Minibinder changes against a DUF447 family protein

The target is a DUF447 family protein from Candidatus Bathyarchaeota archaeon, possibly a single domain of it.

Target sequence: MLNLKRFELIKNQIYEAIISVYNEDKEPTAAPMGVTIINESTFFIKPFKQTSLLKHLTYSKCGVANFTLNPLIFYLTAFKEKNPQGKLPLNLFKPASYVDAPKLKNSIFYMEFTVNKILNESIDRAKIDCNIIRIEKGNEKIQPYCRGLFAVLECIIHATRVKKYFLEKNFNEAEKLMQLIFYYRDLIDRVAPETDYAKLVKTIIKDCEEWRNKASESLC

Starting binder, the first parent: GLESMTLEELEALSFELQTEMVLNRSQKALDEWLEVQEELERVYLEEAARAGGPEGRWLASLARFARAQSYTWGSLSYDEYYRRRR

Backbone model:
């Protein structure tokens, strides 16, 4: 049995993961989420209150935190409408062994967990305290530091907030984040031209422009 | 072709084609992806019958997912496919 020390995770830092859960119809779903390690047996996440993830974890009381660097998994789970029929491919998942939740077939490692407590964190966020039931090594290979990969992951994370801000008509904050995405697009074009990272950041920018246009139309 | 591929190879190809659909909005990738879904359904049903039990039920659910994709989208263009998601 692997434990948290084998992965050298540092307390009170946020690590980006893909949290997978069964919805009320027992279908797998997943979303990107920051995971903060508290100790060897506990972590928390702070989802926005209006997310489907919060709803599903309130119902299921368990899930899997999957640690992956696959940018397409981050993109497709963050923007589920971009999948055929708006559904994540079921064959990305398999049942977990120790909790009633799906796990990704491919990850660097994953943590099967139960929900201990759901708390109000702030006006916009909940806090979910989680107990780690099992940590398992996955089959995704580790790669050297790649600036294009990490830049596109940043862009995906920023884009989730751009979408939220445009829905809220907070144009100023949305545009600030879009400037960061443009910076990363320029970096990717320099260090990783003609890659899937370069194509993905262009797709992300197009998504952001579409959200801006929709938000602007409702003001007219 | 597809009938000579392992389940793991078919699943990898399915994800690669979906990636191409997302990144390039490719009609060719969509058409190929739909063909892969048909083959995935067939293989998942065979594997479900062999496994039985909980694993068999999971594999059967994968087959139903693949069939739903093929049935729903088998004659649509790329634009029609994504427009219907509204």
């Amino acid at each position: 049995m692997l434990n948290l020390k084998r992965f050298e995770l540092i307390k009170n830092q946020i690590y980006e993961a893909i949290i997978s859960v069964y919805n009320e119809d027992k279908e797998p779903t997943a979303a990107p989420m920051g995971v903060t390690i508290i100790n060897e047996s506990t972590f928390f996440i702070k989802p926005f209150k209006q997310t489907s993830l919060l709803k599903h974890l309130t119902y299921s009381k368990c899930g899997v935190a999957n640690f992956t660097l696959n940018p397409l998994i981050f993109y497709l789970t963050a923007f589920k409408e971009k999948n055929p029929q708006g559904k994540l491919p079921l064959n990305l998942f398999k049942p977990a062994s120790y909790v009633d939740a799906p796990k990704l077939k491919n990850s660097i490692f994953y943590m099967e967990f139960t929900v201990n407590k759901i708390l109000n964190e702030s006006i916009d966020r909940a806090k979910i305290d989680c107990n780690i039931i099992r940590i398992e090594k996955g089959n995704e290979k580790i790669q050297p530091y790649c600036r294009g990969l990490f830049a596109v992951l940043e862009c995906i994370i920023h884009a989730t907030r751009v979408k939220k801000y445009f829905l809220e008509k907070n144009f100023n904050e949305a545009e600030k984040l879009m400037q960061l995405i443009f910076y990363y697009r320029d970096l990717i074009d320099r260090v990783a031209p003609e890659t899937d990272y370069a194509k993905l950041v262009k797709t992300i920018i197009k998504d952001c422009e579409e959200w801006r246009n929709k938000a602007s139309e409702s003001l007219c | 072709g597809l009938e000579s591929m392992t389940l793991e190879e078919l699943e990898a190809l399915s994800f690669e084609l979906q990636t191409e659909m997302v990144l390039n909005r490719s009609q060719k990738a969509l058409d190929e992806w739909l063909e892969v879904q048909e083959e995935l359904e067939r293989v998942y049903l065979e594997e479900a019958a062999r496994a039985g039990g909980p694993e068999g039920r999971w594999l059967a659910s994968l087959a139903r997912f693949a069939r739903a994709q093929s049935y729903t989208w088998g004659s649509l263009s790329y634009d029609e496919y994504y427009r219907r998601r509204r």

Every structure and every effect on binding described here is computed from models; none of it has been tested in the laboratory.

1. Real talk: is Q69K, on the binder's third helix, bad news for binding? Yes, predicted binding suffers badly, and the parent stays. In the parent, Q69 hydrogen-bonds to target Q85 and rests against it. K69 keeps only glancing touches on Q85, K87, L88 and L90, and the whole binder shifts. F15 gains P89, but L23 loses K199 and L200, and Y44 loses its hydrogen bond to N91. A likely reason is charge: the new lysine arrives close to the target's own K87, and like charges repel.

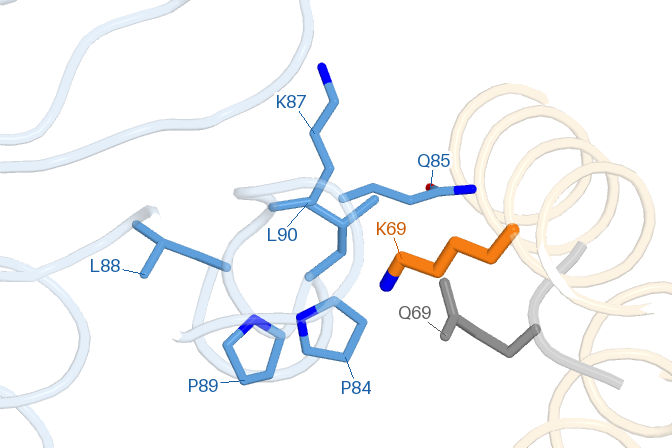
Close-up of Q69K with target residues P84, Q85, K87, L88, P89 and L90; the old side chain is gray, the new one orange and the target blue. Here and below, any dashes link polar atoms that lie close in one sampled model; only those that persist from model to model count as bonds in the text.

2. Does changing N24S on helix 1 together with L62A on helix 3 make this a weaker binder of the target? Yes, much weaker by prediction, so the parent is kept. Binder N24 has only a slight touch on target K199 to lose, while L62 sits against L90 and N91. The model cannot place this mutant reliably on the target, so there are no new contacts to read. Alanine is much smaller than leucine and probably fills the space at L90 poorly, but the two changes come together and the blame cannot be divided.

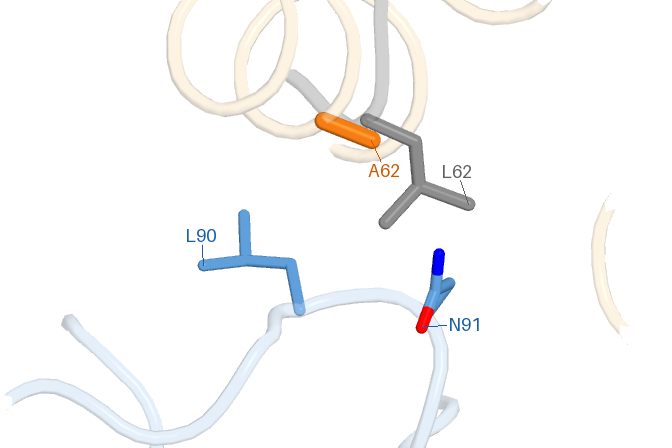
Close-up of L62A with target residues L90 and N91.

3. If small is a question at position 62, what about large: does L62F leave the predicted affinity intact? No, it drops sharply, and the parent is unchanged. This time the change stands alone. The parent's leucine lies against target L90 and N91; with phenylalanine there, the model no longer settles on a trustworthy placement. Both side chains are greasy, so lost hydrophobicity is an unlikely culprit. The bulkier, rigid ring may simply not fit where leucine does.

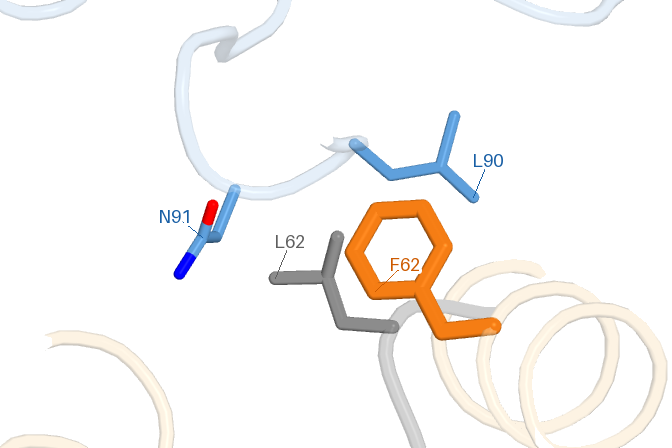
Close-up of L62F with target residues L90 and N91.

4. Is F15R, on helix 1, bad news for binding? Yes, the modeled binding falls a long way, and the mutant is set aside. The parent's F15 sits among target L72, I73, L76 and L92, an entirely greasy neighborhood. Arginine brings a positive charge, and none of those four side chains can pair with it. That mismatch probably explains the loss, though with no dependable placement for the mutant, we cannot see where R15 would go.

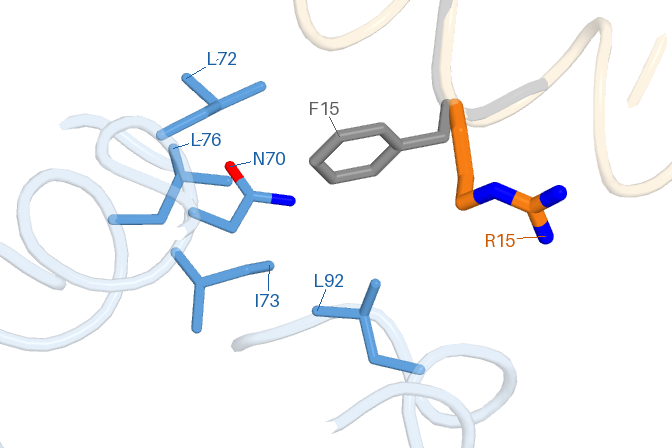
Close-up of F15R with target residues N70, L72, I73, L76 and L92.

5. Now put L62F together with Y81F, a change on helix 4. Does the pair make a weaker binder? Yes, far weaker in the prediction, and the parent carries on. L62 contacts target L90 and N91, and Y81 rests on P84. Again the model offers no reliable arrangement. L62F does this kind of damage alone, so it is enough to account for the result. What Y81F contributes, for good or ill, stays hidden.

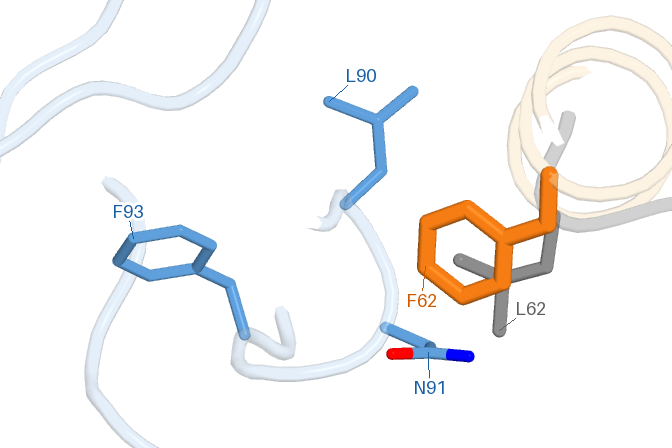
Close-up of L62F with target residues L90, N91 and F93.

6. Does W33R, on helix 2, leave the expected affinity intact? No, affinity drops, clearly though less drastically, and the parent remains. W33 lies flat-out greasy against target P84; R33 finds no steady partner. Neighbors readjust: M21 now reaches P84, F15 reaches P89 and V22 reaches L76. Against that, L23 loses K199 and L200, and Y44 loses its hydrogen bond to N91. The plain inference is that a proline surface suits an aromatic ring better than a charged chain.

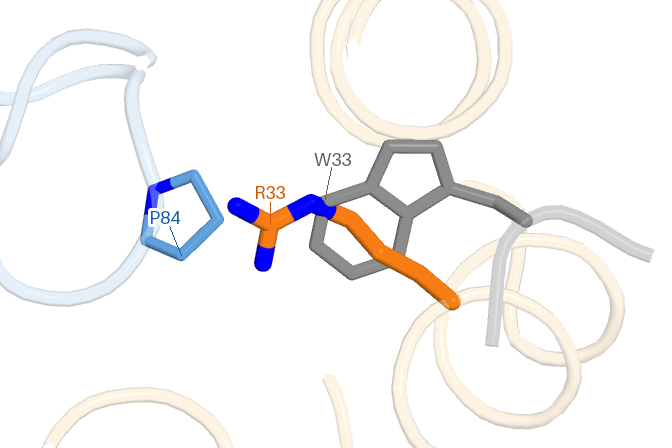
Close-up of W33R with target residue P84.

7. Take V22Y on helix 1 with R25Q in the loop just after it. Bad news for binding? Yes, predicted binding suffers heavily, and neither change is kept. In the parent, V22 nestles against target Y75. R25 forms a salt bridge with target E210, although target K206, a like charge, is also close. Glutamine cannot form that salt bridge, and tyrosine is much larger than valine. Either could hurt, but the mutant has no confident placement and the changes are not separated, so the cause stays open.

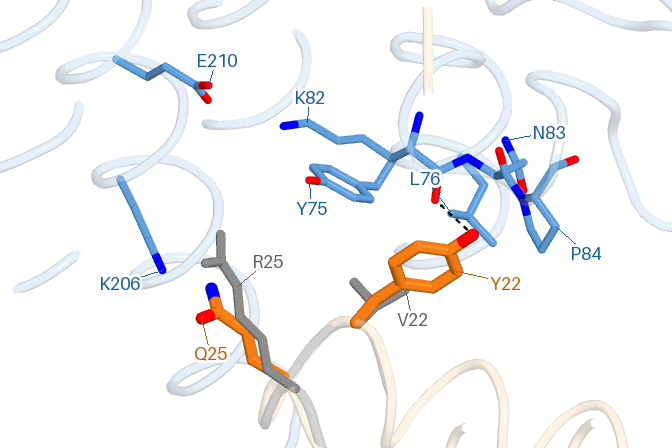
Close-up of V22Y and R25Q with target residues Y75, L76, K82, N83, P84, K206 and E210.

8. Does R85M, in the binder's tail, make a weaker binder? No, predicted binding is about unchanged, and the parent keeps its arginine. That may surprise you. R85's side chain hydrogen-bonds to the backbone of target E81 and N83 and lies along residues 81 to 85, while M85 only grazes E81. Elsewhere T72 gains contact with Q85 as Q69 loses its packing there. So many contacts vanish at so little cost that they probably contribute little in the model, perhaps because the tail is exposed to water.

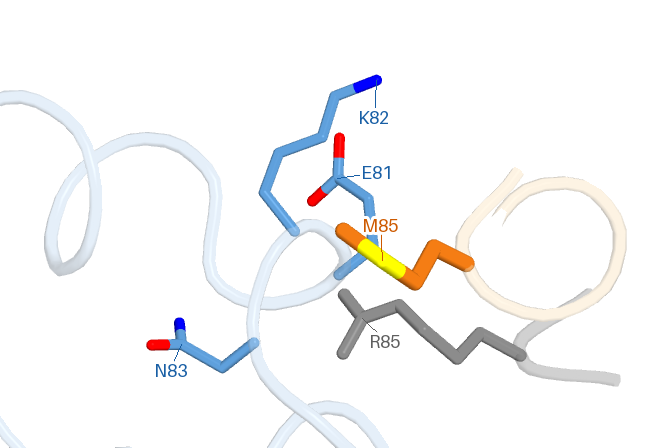
Close-up of R85M with target residues E81, K82 and N83, the old binder laid onto the new pose.

9. Does L23M, on helix 1, leave affinity intact? No, the predicted affinity increases, and this mutant becomes the new parent. L23 packs on target D196, K199 and L200; M23 keeps K199 and L200 but gives up D196. Nearby, V22 gains contact with K82, while Q69 loses its packing on Q85. The contact list alone hardly explains a gain. One possibility is that methionine, greasy like leucine but more flexible, settles more easily beside lysine's long chain.

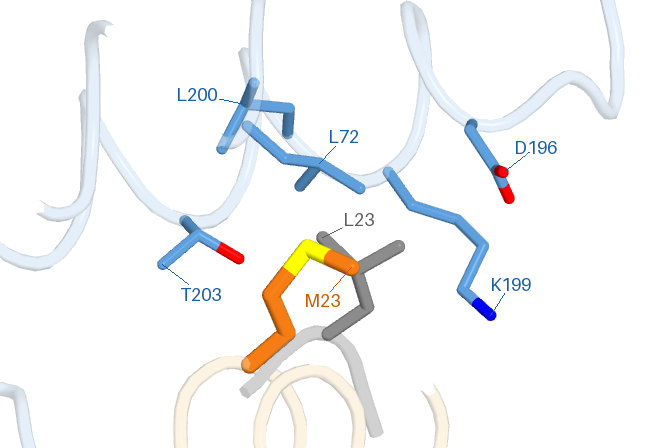
Close-up of L23M with target residues L72, D196, K199, L200 and T203.

10. From this parent, try M23W with W58Y, on helix 3. Bad news? Yes, modeled binding falls steeply, and M23 and W58 both stay. M23 packs on target K199 and L200. W58 covers a broad patch: P28, L90, F93, K94 and P95. The mutant has no dependable placement. Tryptophan may be too bulky at 23, and tyrosine, smaller than tryptophan, may cover less at 58, but the pairing prevents a verdict on either.

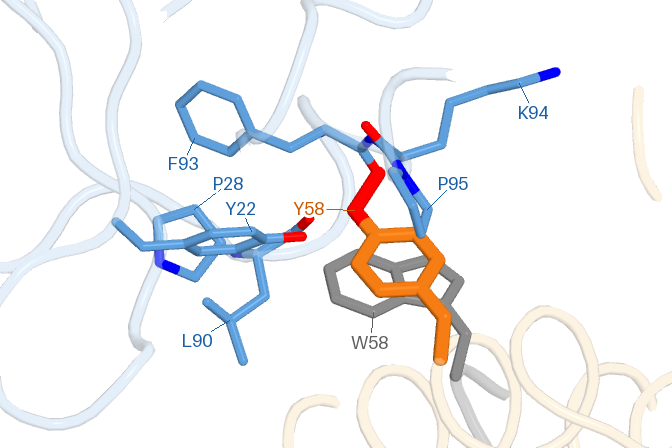
Close-up of W58Y with target residues Y22, P28, L90, F93, K94 and P95.

11. Does N24D on helix 1 plus Y81S on helix 4 weaken the binder? No, binding is predicted to be about the same, so the parent stays. N24 has no steady contact, whereas D24 forms a salt bridge with target K199, opposite charges meeting. Y81 packs on P84 and Q85, and the small S81 reaches neither. R85 also loses Q85, while M23 gains L72. Perhaps the new salt bridge pays for the lost ring, but without the single changes that is only a guess.

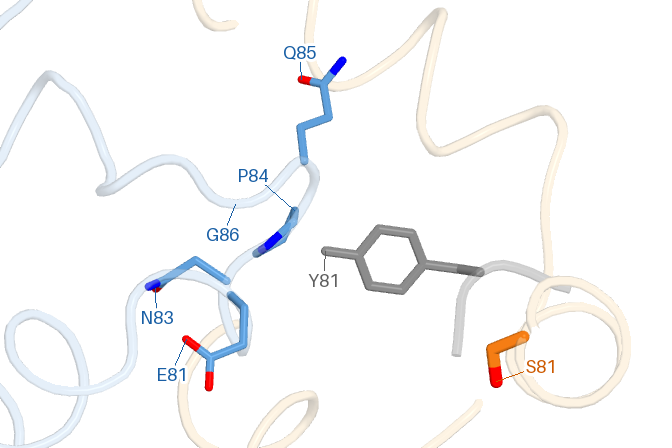
Close-up of Y81S with target residues E81, N83, P84, Q85 and G86.

12. Does W73F, in the loop after helix 3, leave affinity intact? Yes, the computed affinity is essentially intact, and the parent keeps W73. The tryptophan only brushes target Q85, and F73 has no steady contact at all. Where a side chain does so little at the interface, trading one aromatic for a smaller one should cost little.

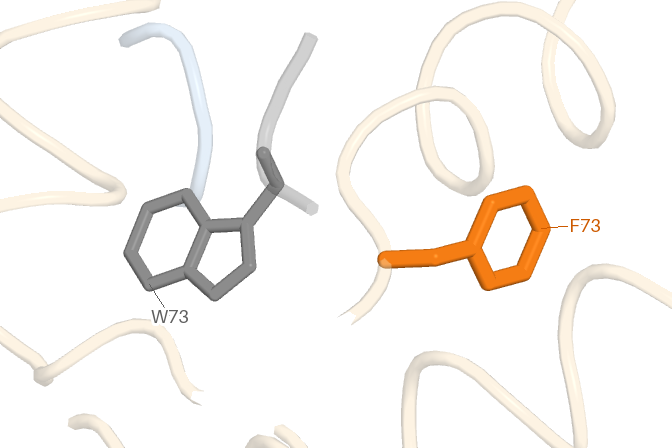
Close-up of W73F, the old binder laid onto the new pose, with no target residue near enough to be drawn.

13. Is E20L on helix 1, joined by Y81D on helix 4, bad news? Yes, predicted binding suffers, and the parent is retained. Position 20 has no steady target contact before or after. Y81 loses P84 and Q85, and D81 replaces them with nothing. V22 also lets go of Y75, and R85 of Q85. A charged aspartate is a poor substitute for a ring against proline, which likely matters, though E20L could also play a part.

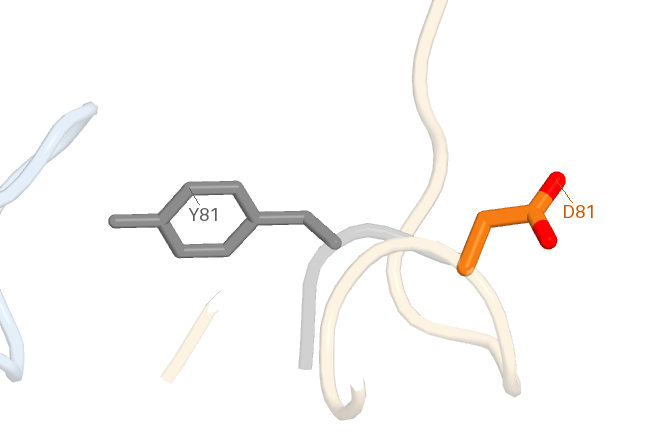
Close-up of Y81D, the old binder laid onto the new pose, with no target residue near enough to be drawn.

14. Two neighbors on helix 3 change together: F65D and Q69F. A weaker binder? No, a much stronger one by prediction, and the pair enters the new parent. F65 packs on target K87, P89 and L90. D65 makes a salt bridge with K87, and its side chain hydrogen-bonds to the backbone of L90. Q69 gives up its hydrogen bond to Q85, and F69 packs on P84 and P89 instead. Some contacts are lost elsewhere, including E11 with N91. The natural inference is negative charge meeting lysine and a ring meeting prolines, but how the gain divides between them is unknown.

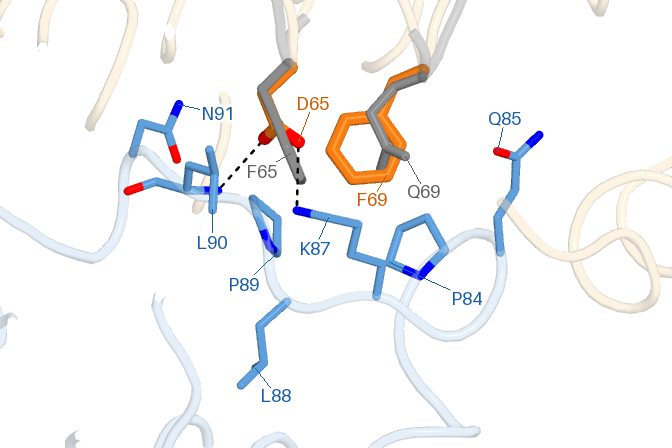
Close-up of F65D and Q69F with target residues P84, Q85, K87, L88, P89, L90 and N91.

15. Does V22A, on helix 1, leave the predicted affinity intact? No, affinity drops, and V22 stays. The valine packs on target L72 and Y75; the alanine touches K82 instead. F15 regains L76 and Q18 regains P89, yet M23 loses D196 and W58 loses P28. Alanine's smaller side chain probably leaves the greasy contact with L72 and Y75 unfilled.

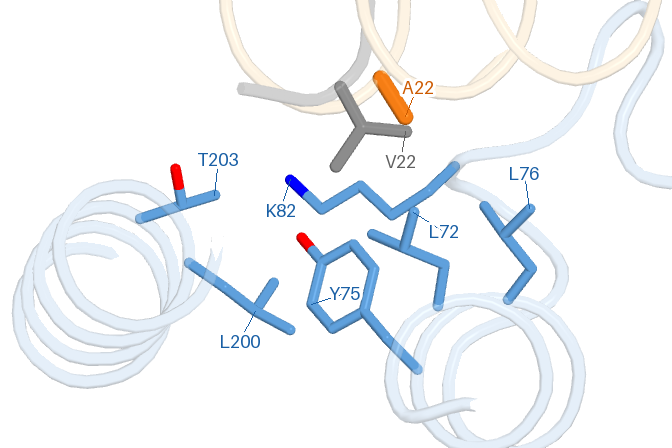
Close-up of V22A with target residues L72, Y75, L76, K82, L200 and T203.

The best predicted design is therefore the starting binder with L23M, F65D and Q69F, expected to bind far better than where it began.

Final binder: GLESMTLEELEALSFELQTEMVMNRSQKALDEWLEVQEELERVYLEEAARAGGPEGRWLASLARDARAFSYTWGSLSYDEYYRRRR

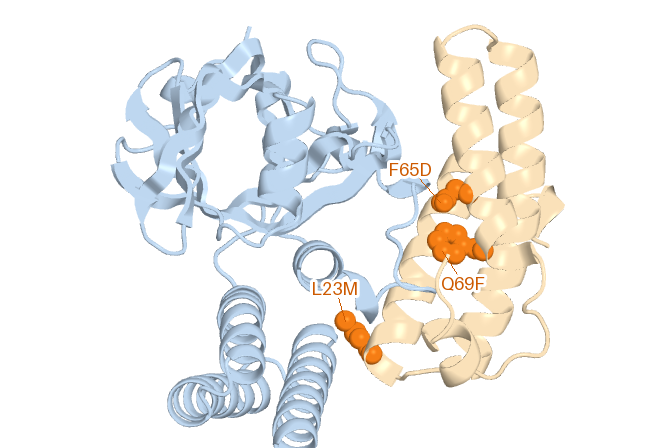
The whole final complex, target pale blue and binder pale orange, with the side chains that differ from the start shown as orange spheres.

So what does this target want from a binder? The predictions favor a greasy face on helix 1: phenylalanine at 15 rather than a charge, valine at 22 rather than the smaller alanine, and methionine at 23. On helix 3 they favor leucine at 62, where phenylalanine alone fails. W58 covers a wide patch of the target, but its importance is not isolated. Near target K87, avoid lysine at 69; aspartate at 65 with phenylalanine at 69 does well as a pair. Against target P84, keep an aromatic at 33. Tyrosine at 81 also touches P84, but its value is uncertain, since its loss is tolerated in one combination and not in another. Positions 73 and 85 look forgiving, at least toward the one change tried at each.